MraZ is a bacterial transcriptional regulator, and here it is the target of a 74-residue minibinder built from three helices.

Target sequence: MPFFFGEYNYTLDAKGRVNIPATFRKADPRLEQSKNYIFFDEEDICLHVYTAHEFETNVVDYLKKLPTRNKDGRAYASIIGENVREVSLDKQGRITIPNNFLEKAKIKKDAKIIGAISRIEIWDPEVRKKYKDDLGGAQAKAKLEKKFLTQKESE

Starting binder sequence: SAVREAYEAFRRGIDEFLDSQERPALSYPEFVAGFDLVLLYAIKQGDRAAYEELRRNEFGLRVEFRARLRRRAQ

A model of the two together, with the target as the first chain:
């Protein structure tokens, strides 16, 4: 089971290309062997990059379970499709980020690449700093653990 | 299992925050970060089956959470 961990800082080139860390490419060779998907949906504040395997088993399988006879289900699948783009790593280990995704995520020139366990995240550095500050800065992890992982004593 | 108990606590926490009329409301970024903590906990516990189940359900949970946020905001 491959996992993505770590934080890396890169600069986009003039064509909107950014490096994917060698450690991520070694952790999951599928990044280089198949197409990947870049995703930005409602409420997202960073770009999400999924391997084809992850996208199929997490997103596509969910969409296939939506009722196809229901126009709301078909409309939802169509709208989600607008929020995704196929991307591939070039031979130098870079992906080209479509300009509309850069605009949605407010990424200008510098990008932070974050290993988010089963996916990769691409952030504008200033947006990421504000996000971490809003979560509680140095205390963010402890606050989230208290909120979501602390169970009441059973005995 | 310990991971399943943690996931259920996470789900209860979401329900309490989203369905409560009290402040503050849970933000989408907080939800994403909380889910990632449960995934990390599954990894720490070595519970591969629980990790895979959580991972496969992540997108649907995000959809559910966004829908509940919209209803709360009216």
């Amino acid at each position: 089971m491959p996992f993505f961990f770590g934080e890396y800082n890169y600069t986009l080139d003039a064509k909107g290309r950014v490096n994917i860390p060698a450690t991520f490419r070694k952790a999951d060779p599928r990044l280089e062997q198949s197409k990947n998907y870049i995703f930005f949906d409602e409420e997202d504040i960073c770009l999400h990059v999924y391997t084809a395997h992850e996208f199929e088993t997490n997103v596509v399988d969910y969409l296939k379970k939506l009722p196809t006879r229901n126009k709301d289900g078909r409309a939802y699948a169509s709208i989600i499709g607008e929020n995704v783009r196929e991307v591939s790593l070039d031979k130098q280990g870079r992906i080209t980020i479509p300009n509309n995704f850069l605009e949605k995520a407010k990424i200008k020139k510098d990008a932070k690449i974050i290993g988010a366990i089963s996916r990769i995240e691409i952030w504008d550095p200033e947006v990421r700093k504000k996000y971490k500050d809003d979560l509680g800065g140095a205390q963010a992890k402890a606050k989230l653990e208290k909120k979501f992982l602390t169970q009441k004593e059973s005995e | 299992s310990a991971v399943r108990e943690a996931y259920e606590a996470f789900r209860r926490g979401i329900d309490e925050f989203l369905d409560s009329q009290e402040r503050p409301a849970l933000s989408y970024p907080e939800f994403v970060a909380g889910f990632d903590l449960v995934l990390l906990y599954a990894i720490k516990q070595g519970d591969r089956a629980a990790y895979e189940e959580l991972r496969r359900n992540e997108f649907g949970l995000r959809v559910e959470f966004r829908a509940r946020l919209r209803r709360r905001a009216q």

The site on MraZ combines hydrophobic side chains, including Phe3, Phe5 and Ile117, with an acidic loop from Asp41 to Asp44, a helix carrying Glu54 and Asn58, and a helix near the C-terminus carrying Leu144, Lys147 and Phe148. Every structure and binding outcome here is computed rather than measured. Each design makes its substitutions in the working design, meaning the best one so far.

## Design 1: G13S

The predicted binding outlook for G13S is positive. Gly13, in the binder's first helix, has no steady contact with the target. Serine hydrogen bonds to the backbone of the target's Lys147 and rests against Phe148, so a small polar side chain seems to fill an unused space. This becomes the working design.

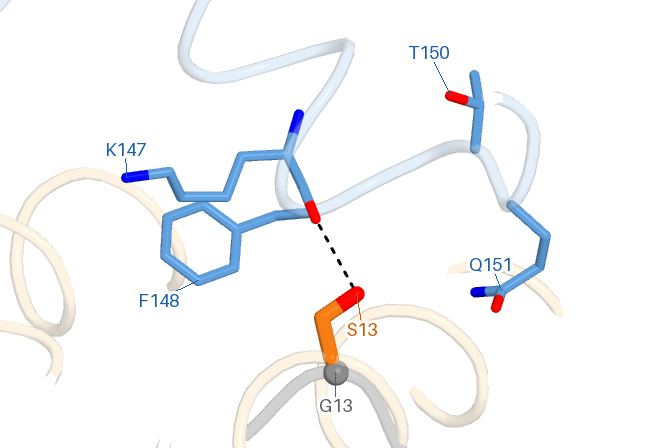
G13S near the target's Lys147 and Phe148, with the old side chain in gray, the new one in orange and target residues in blue. Only one of the repeated predictions is pictured each time, with dashes for its possible hydrogen bonds; a bond that most other predictions lack is treated as absent in the text.

## Design 2: R12Q and R55Y

With R12Q and R55Y in place, the binder is predicted to fall far short of the working design. Position 12 makes no steady contact either way. Arg55, in the third helix, forms a salt bridge with the target's Glu54 and a hydrogen bond to Thr57. Tyrosine hydrogen bonds to Glu54 but gives up both the charge pairing and Thr57. That is the likelier cause, though neither substitution is tested alone.

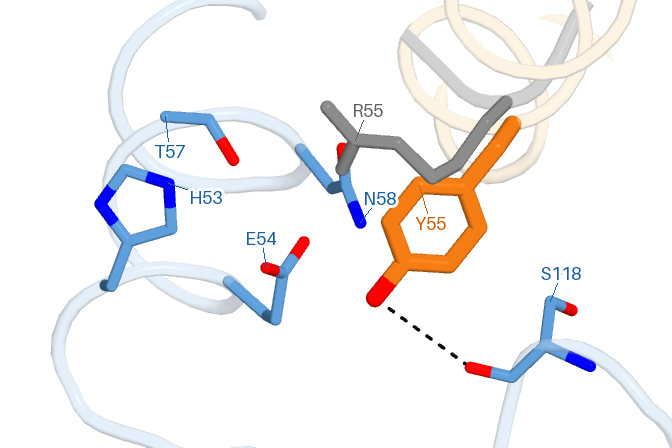
R55Y with the target's Glu54, Thr57, Asn58 and Ser118.

## Design 3: L37Y

Introducing L37Y sharply lowers predicted affinity. Leu37, in the second helix, lies against the target's Leu144 and Glu145, while tyrosine keeps only Glu145. The larger, more polar ring probably fits poorly where two leucines met, and new salt bridges elsewhere do not compensate.

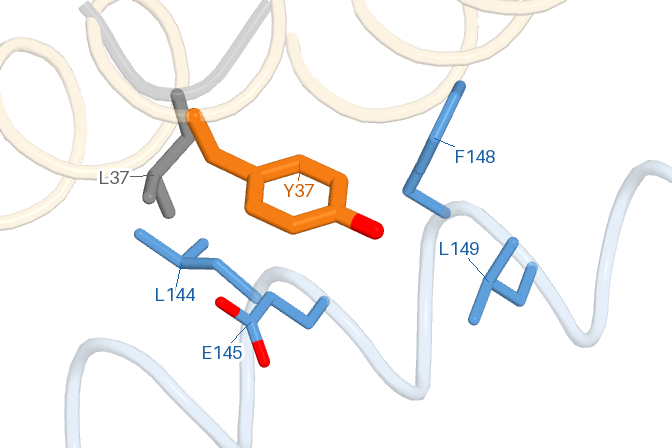
L37Y beside the target's Leu144 and Glu145.

## Design 4: S13M

For S13M, the computed call is weaker binding. Methionine touches the target's Lys147 and Phe148, but it has no hydroxyl to continue serine's hydrogen bond to the Lys147 backbone. Taken with the glycine result, this suggests that the position rewards a small hydrogen-bonding group more than bulk.

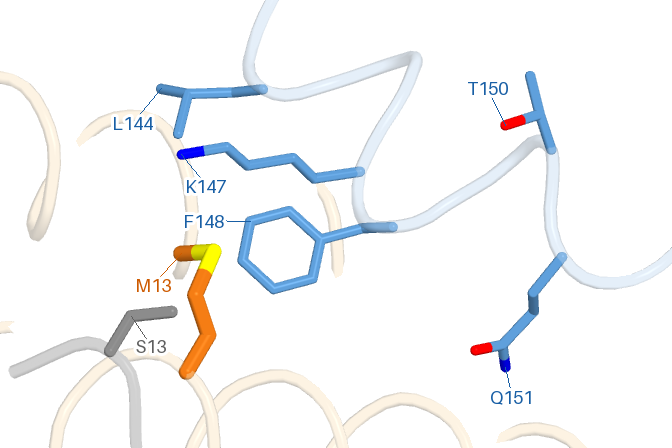
S13M next to the target's Lys147 and Phe148.

## Design 5: E58R and R62Y

With E58R and R62Y installed, the binder is expected to prove superior. Both sit in the third helix. Glu58 pairs with the target's Arg119 but lies near the like-charged Glu54. Arginine reverses that arrangement, bridging to Glu54 while lying near Arg119, and adds a hydrogen bond to Ser118.

The binder's Arg62 hydrogen bonds to the target's His48 and Tyr50 but also sits close to Arg119. Tyrosine only grazes these three and removes that repulsion. The pair may give a better overall charge balance, although the credit cannot be divided. Both substitutions join G13S in the working design.

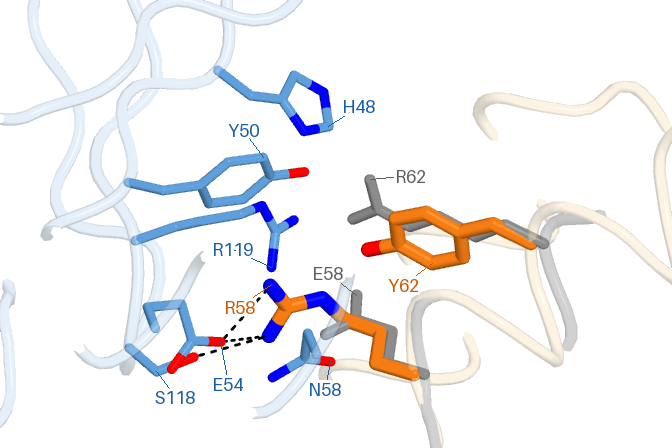
E58R and R62Y among the target's His48, Tyr50, Glu54, Ser118 and Arg119.

## Design 6: L26A

The L26A variant is predicted to bind less avidly than the working design. Leu26, in the loop between the binder's first two helices, nestles against the target's Lys147 and Phe148. Alanine appears too short to reach them, and the hydrogen bond from the binder's Ser13 to Lys147 also disappears.

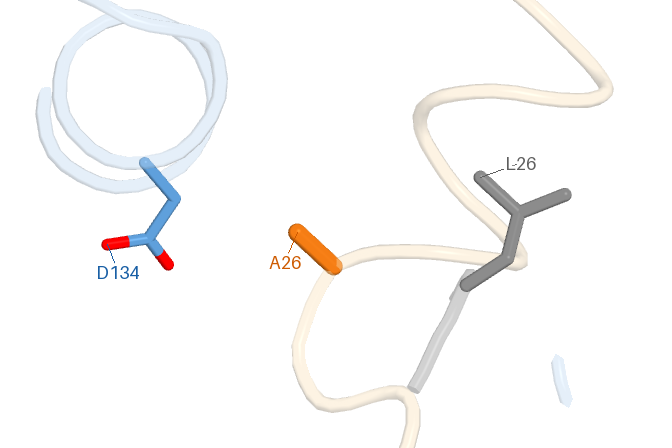
L26A with the target's Asp134, the old binder laid onto the new pose.

## Design 7: L26W

L26W has a negative predicted outlook. Tryptophan touches the same target residues as leucine, Lys147 and Phe148, so the contacts do not explain the drop. With both a smaller and a larger residue faring worse, leucine may simply be the right size.

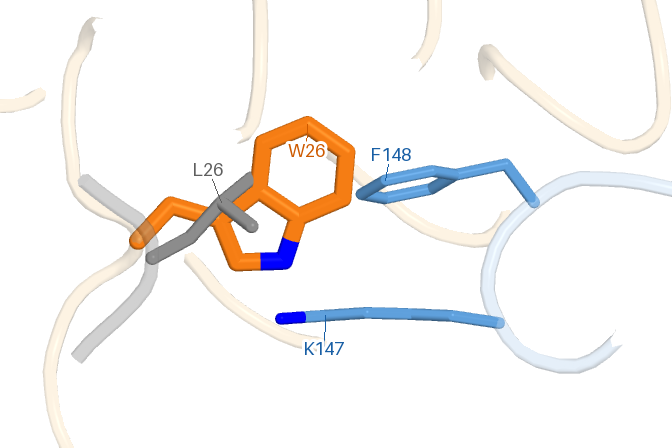
L26W against the target's Lys147 and Phe148.

## Design 8: E30Q and D36V

Carrying E30Q and D36V, the binder underperforms the working design by a wide margin in the prediction. Each substitution removes a salt bridge from the second helix: Glu30 to the target's Lys147, and Asp36 to its Arg119. Glutamine gains a hydrogen bond to the target's Leu135 backbone, valine only brushes Ile117, and the binder shifts on the target. Either lost charge could be responsible, or both.

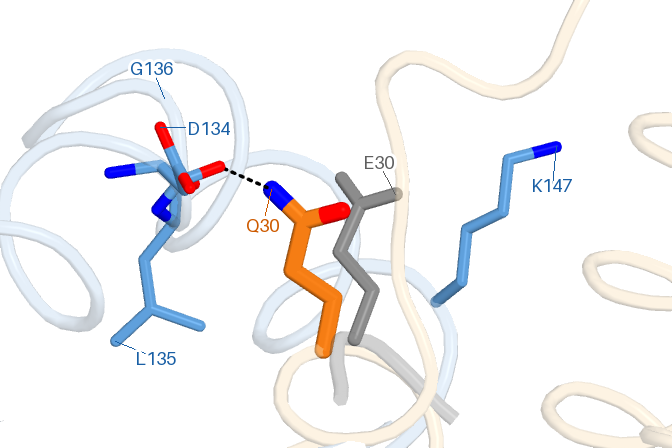
E30Q near the target's Leu135 and Lys147.

## Design 9: R70A

Introducing R70A greatly reduces computed affinity. Arg70, near the end of the third helix, forms a salt bridge with Glu42 in the target's acidic loop, and alanine makes no steady contact. The bridge from the binder's Arg58 to Glu54 is lost as well. Despite its place at the edge, Arg70 seems to be an important anchor.

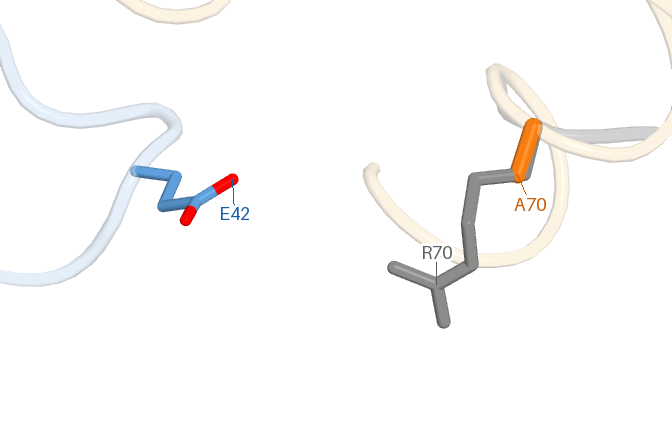
R70A opposite the target's Glu42.

## Design 10: A9L and R70N

For A9L with R70N, the prediction is much weaker binding. Ala9, in the first helix, only skims the target's residues 148 to 151, whereas leucine reaches Leu149 and Lys152. Asparagine at position 70 loses the bridge to the target's Glu42. Since R70A alone causes a large drop, that loss could explain the result, leaving leucine's own effect unknown.

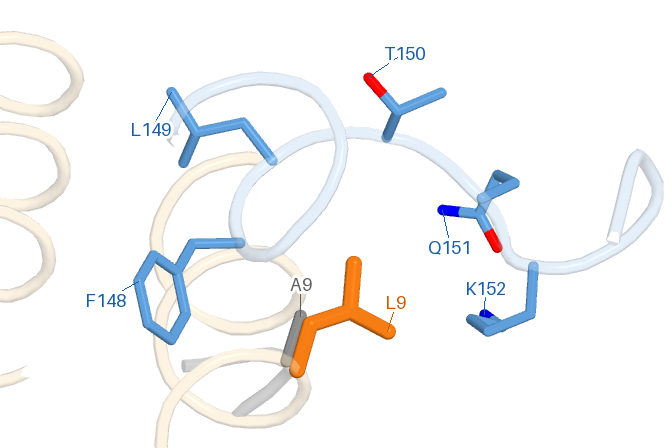
A9L beside the target's Leu149 and Lys152.

## Design 11: A9P

With A9P installed, the binder is expected to prove far inferior. Of alanine's light contacts, proline retains only a faint one with the target's Thr150. Proline lacks the backbone NH that a helix relies on, so it may distort the first helix. Consistent with that, the nearby Ser13 loses its hydrogen bond to the target's Lys147.

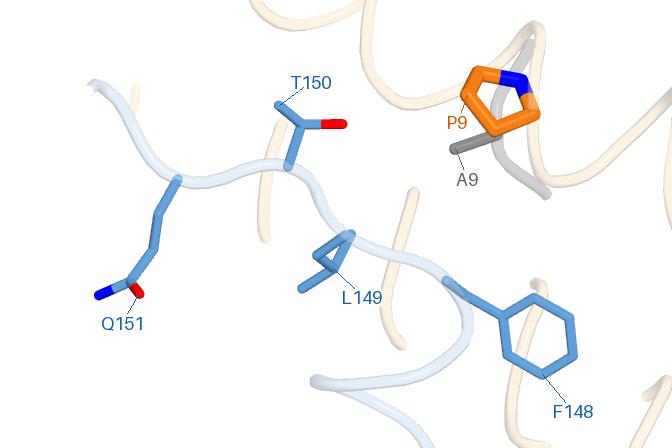
A9P near the target's Phe148, Leu149, Thr150 and Gln151.

## Design 12: A6M and Y51Q

The variant with A6M and Y51Q is predicted to bind far less avidly. Methionine firms up a slight contact between the first helix and the target's Leu149. In the third helix, however, Tyr51 covers the target's Met1, Phe3 and Ile117, and glutamine only grazes the first two. Taking an aromatic ring off this hydrophobic patch is the more plausible cause, though the pairing leaves that unproven.

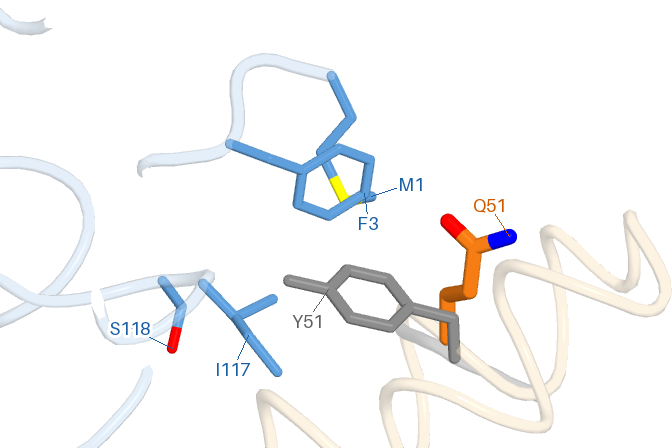
Y51Q with the target's Met1, Phe3 and Ile117.

## Design 13: R55F and Y62K

Together, R55F and Y62K have a strongly negative predicted outlook. The model cannot place this binder reliably, so its new contacts are unknown. Phenylalanine cannot reproduce Arg55's salt bridge to the target's Glu54, and lysine would return a positive charge to the neighbourhood of Arg119. Either might contribute.

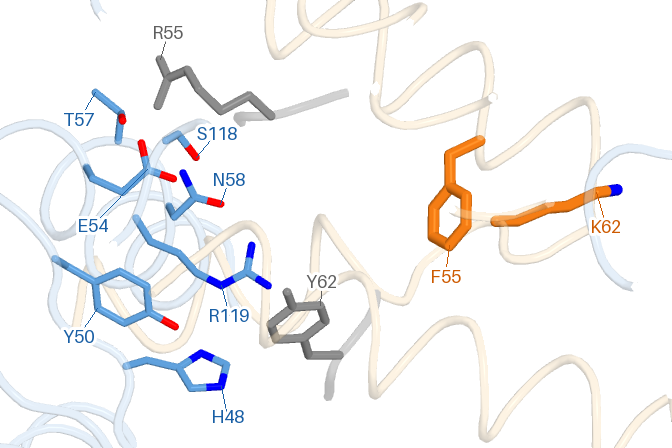
R55F and Y62K near the target's Tyr50, Glu54 and Arg119, the variant laid onto the earlier design's pose.

## Design 14: P29V and R66D

With P29V and R66D in place, the binder is predicted to trail the working design badly. Pro29, early in the second helix, contacts the target's Ile45 and Tyr131, and its backbone hydrogen bonds to Tyr131. Valine keeps only the packing against Tyr131. In the third helix, aspartate replaces Arg66's salt bridge to the target's Asp41 with a like charge near Glu43. Both changes look unfavorable.

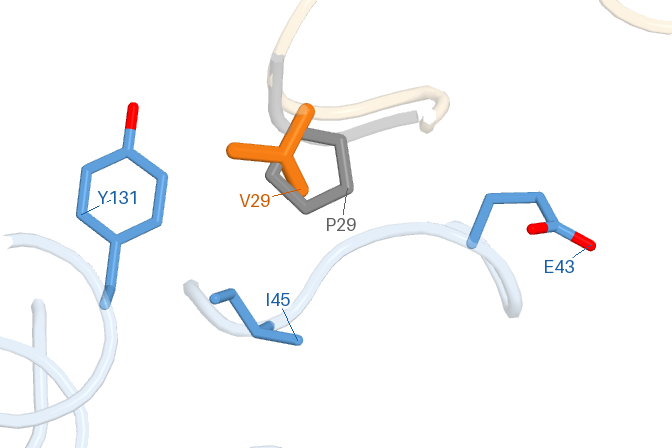
P29V beside the target's Ile45 and Tyr131.

## Design 15: F59L and R66Y

Introducing F59L and R66Y cuts predicted affinity steeply. Phe59, in the third helix, sits among the target's Phe39, Asn58, Val59 and Tyr62. The smaller leucine keeps Asn58 and picks up Phe55 but loses the rest. Tyrosine at position 66 hydrogen bonds to the target's Glu42, yet forfeits the Asp41 salt bridge. The binder also shifts, making the two effects hard to separate.

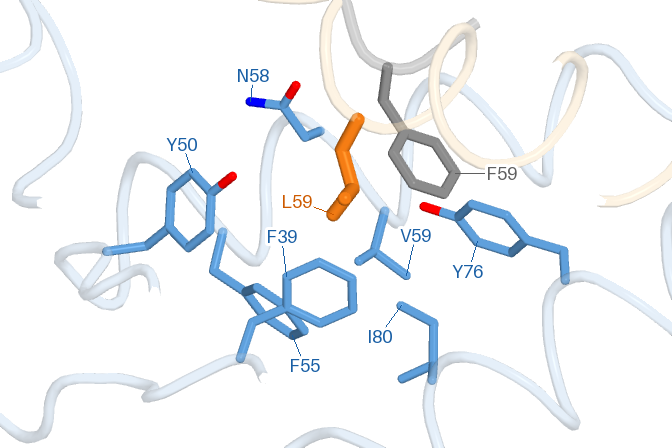
F59L among the target's Phe39, Phe55, Asn58 and Val59.

## Design 16: R66Q

For R66Q, the computed call is much weaker binding. Glutamine still lies against the target's Glu43 but cannot form a salt bridge with Asp41. This single substitution suggests that positive charge matters here, which also fits the results for the pairs containing R66D and R66Y.

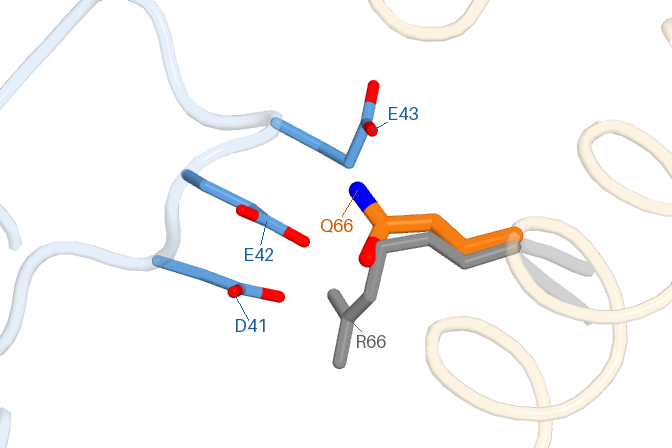
R66Q facing the target's Asp41, Glu42 and Glu43.

## Design 17: I14W

With I14W installed, the binder is expected to prove inferior. Ile14, in the first helix, lightly touches the target's Phe148, and tryptophan makes no steady contact. So small a change in contacts explains little. The bulky ring may instead disturb the binder's own packing.

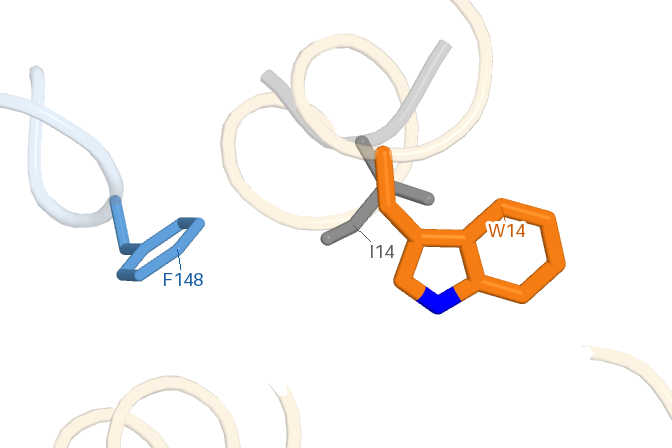
I14W near the target's Phe148.

## Design 18: F10N and R56E

The variant with F10N and R56E is expected to bind much less avidly than the working design. Phe10, in the first helix, lies against the target's Phe148 and shares a backbone hydrogen bond with it. Asparagine keeps contact and a hydrogen bond but has no aromatic ring. In the third helix, glutamate loses Arg56's salt bridge to the target's Asp61. The binder's Ser13 and Arg70 lose their contacts too, and neither substitution can be singled out.

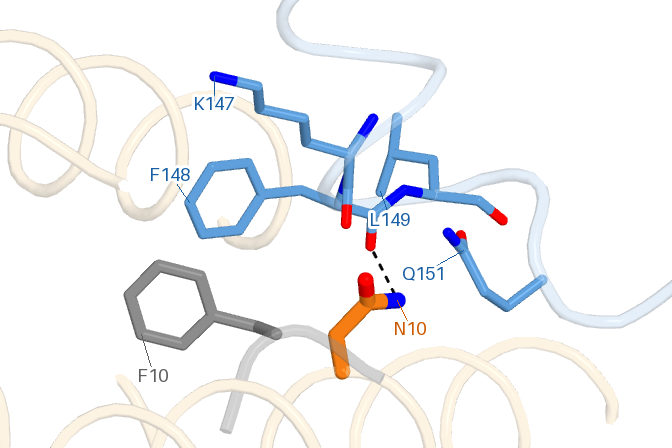
F10N with the target's Lys147 and Phe148.

## The best design

Design 5 is the best overall. It carries G13S, E58R and R62Y, has a confidently modelled interface, and is predicted to bind far better than the starting binder.

Final sequence: SAVREAYEAFRRSIDEFLDSQERPALSYPEFVAGFDLVLLYAIKQGDRAAYEELRRNRFGLYVEFRARLRRRAQ

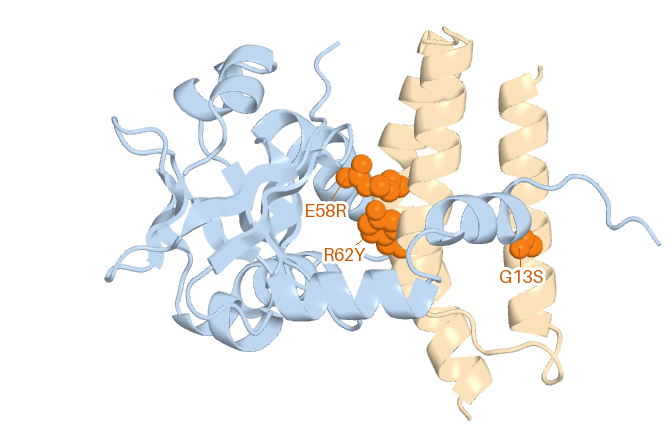
The final complex, with the target in pale blue, the binder in pale orange and the side chains that differ from the start as orange spheres.

## What MraZ wants from a binder

The predictions favor positive charge along the binder's third helix, facing the target's acidic residues. The clearest evidence is for Arg66 with Asp41 and Arg70 with Glu42. Paired substitutions also support arginines at 55 and 58 for Glu54 and at 56 for Asp61, a neutral tyrosine at 62, and acidic residues at 30 and 36 for the target's Lys147 and Arg119.

Around the target's Leu144, Lys147 and Phe148, the predictions favor a close fit: leucines at binder positions 26 and 37, and a small hydrogen-bonding serine at 13. Aromatic rings at binder positions 10, 51 and 59 cover hydrophobic target surfaces and look worth keeping, as does Pro29, though each is changed only alongside another residue.

The changes to avoid, by these predictions, are removing the arginines that face the acidic loop, putting proline at position 9, trimming Leu26 to alanine, and adding bulk at 13, 14, 26 or 37.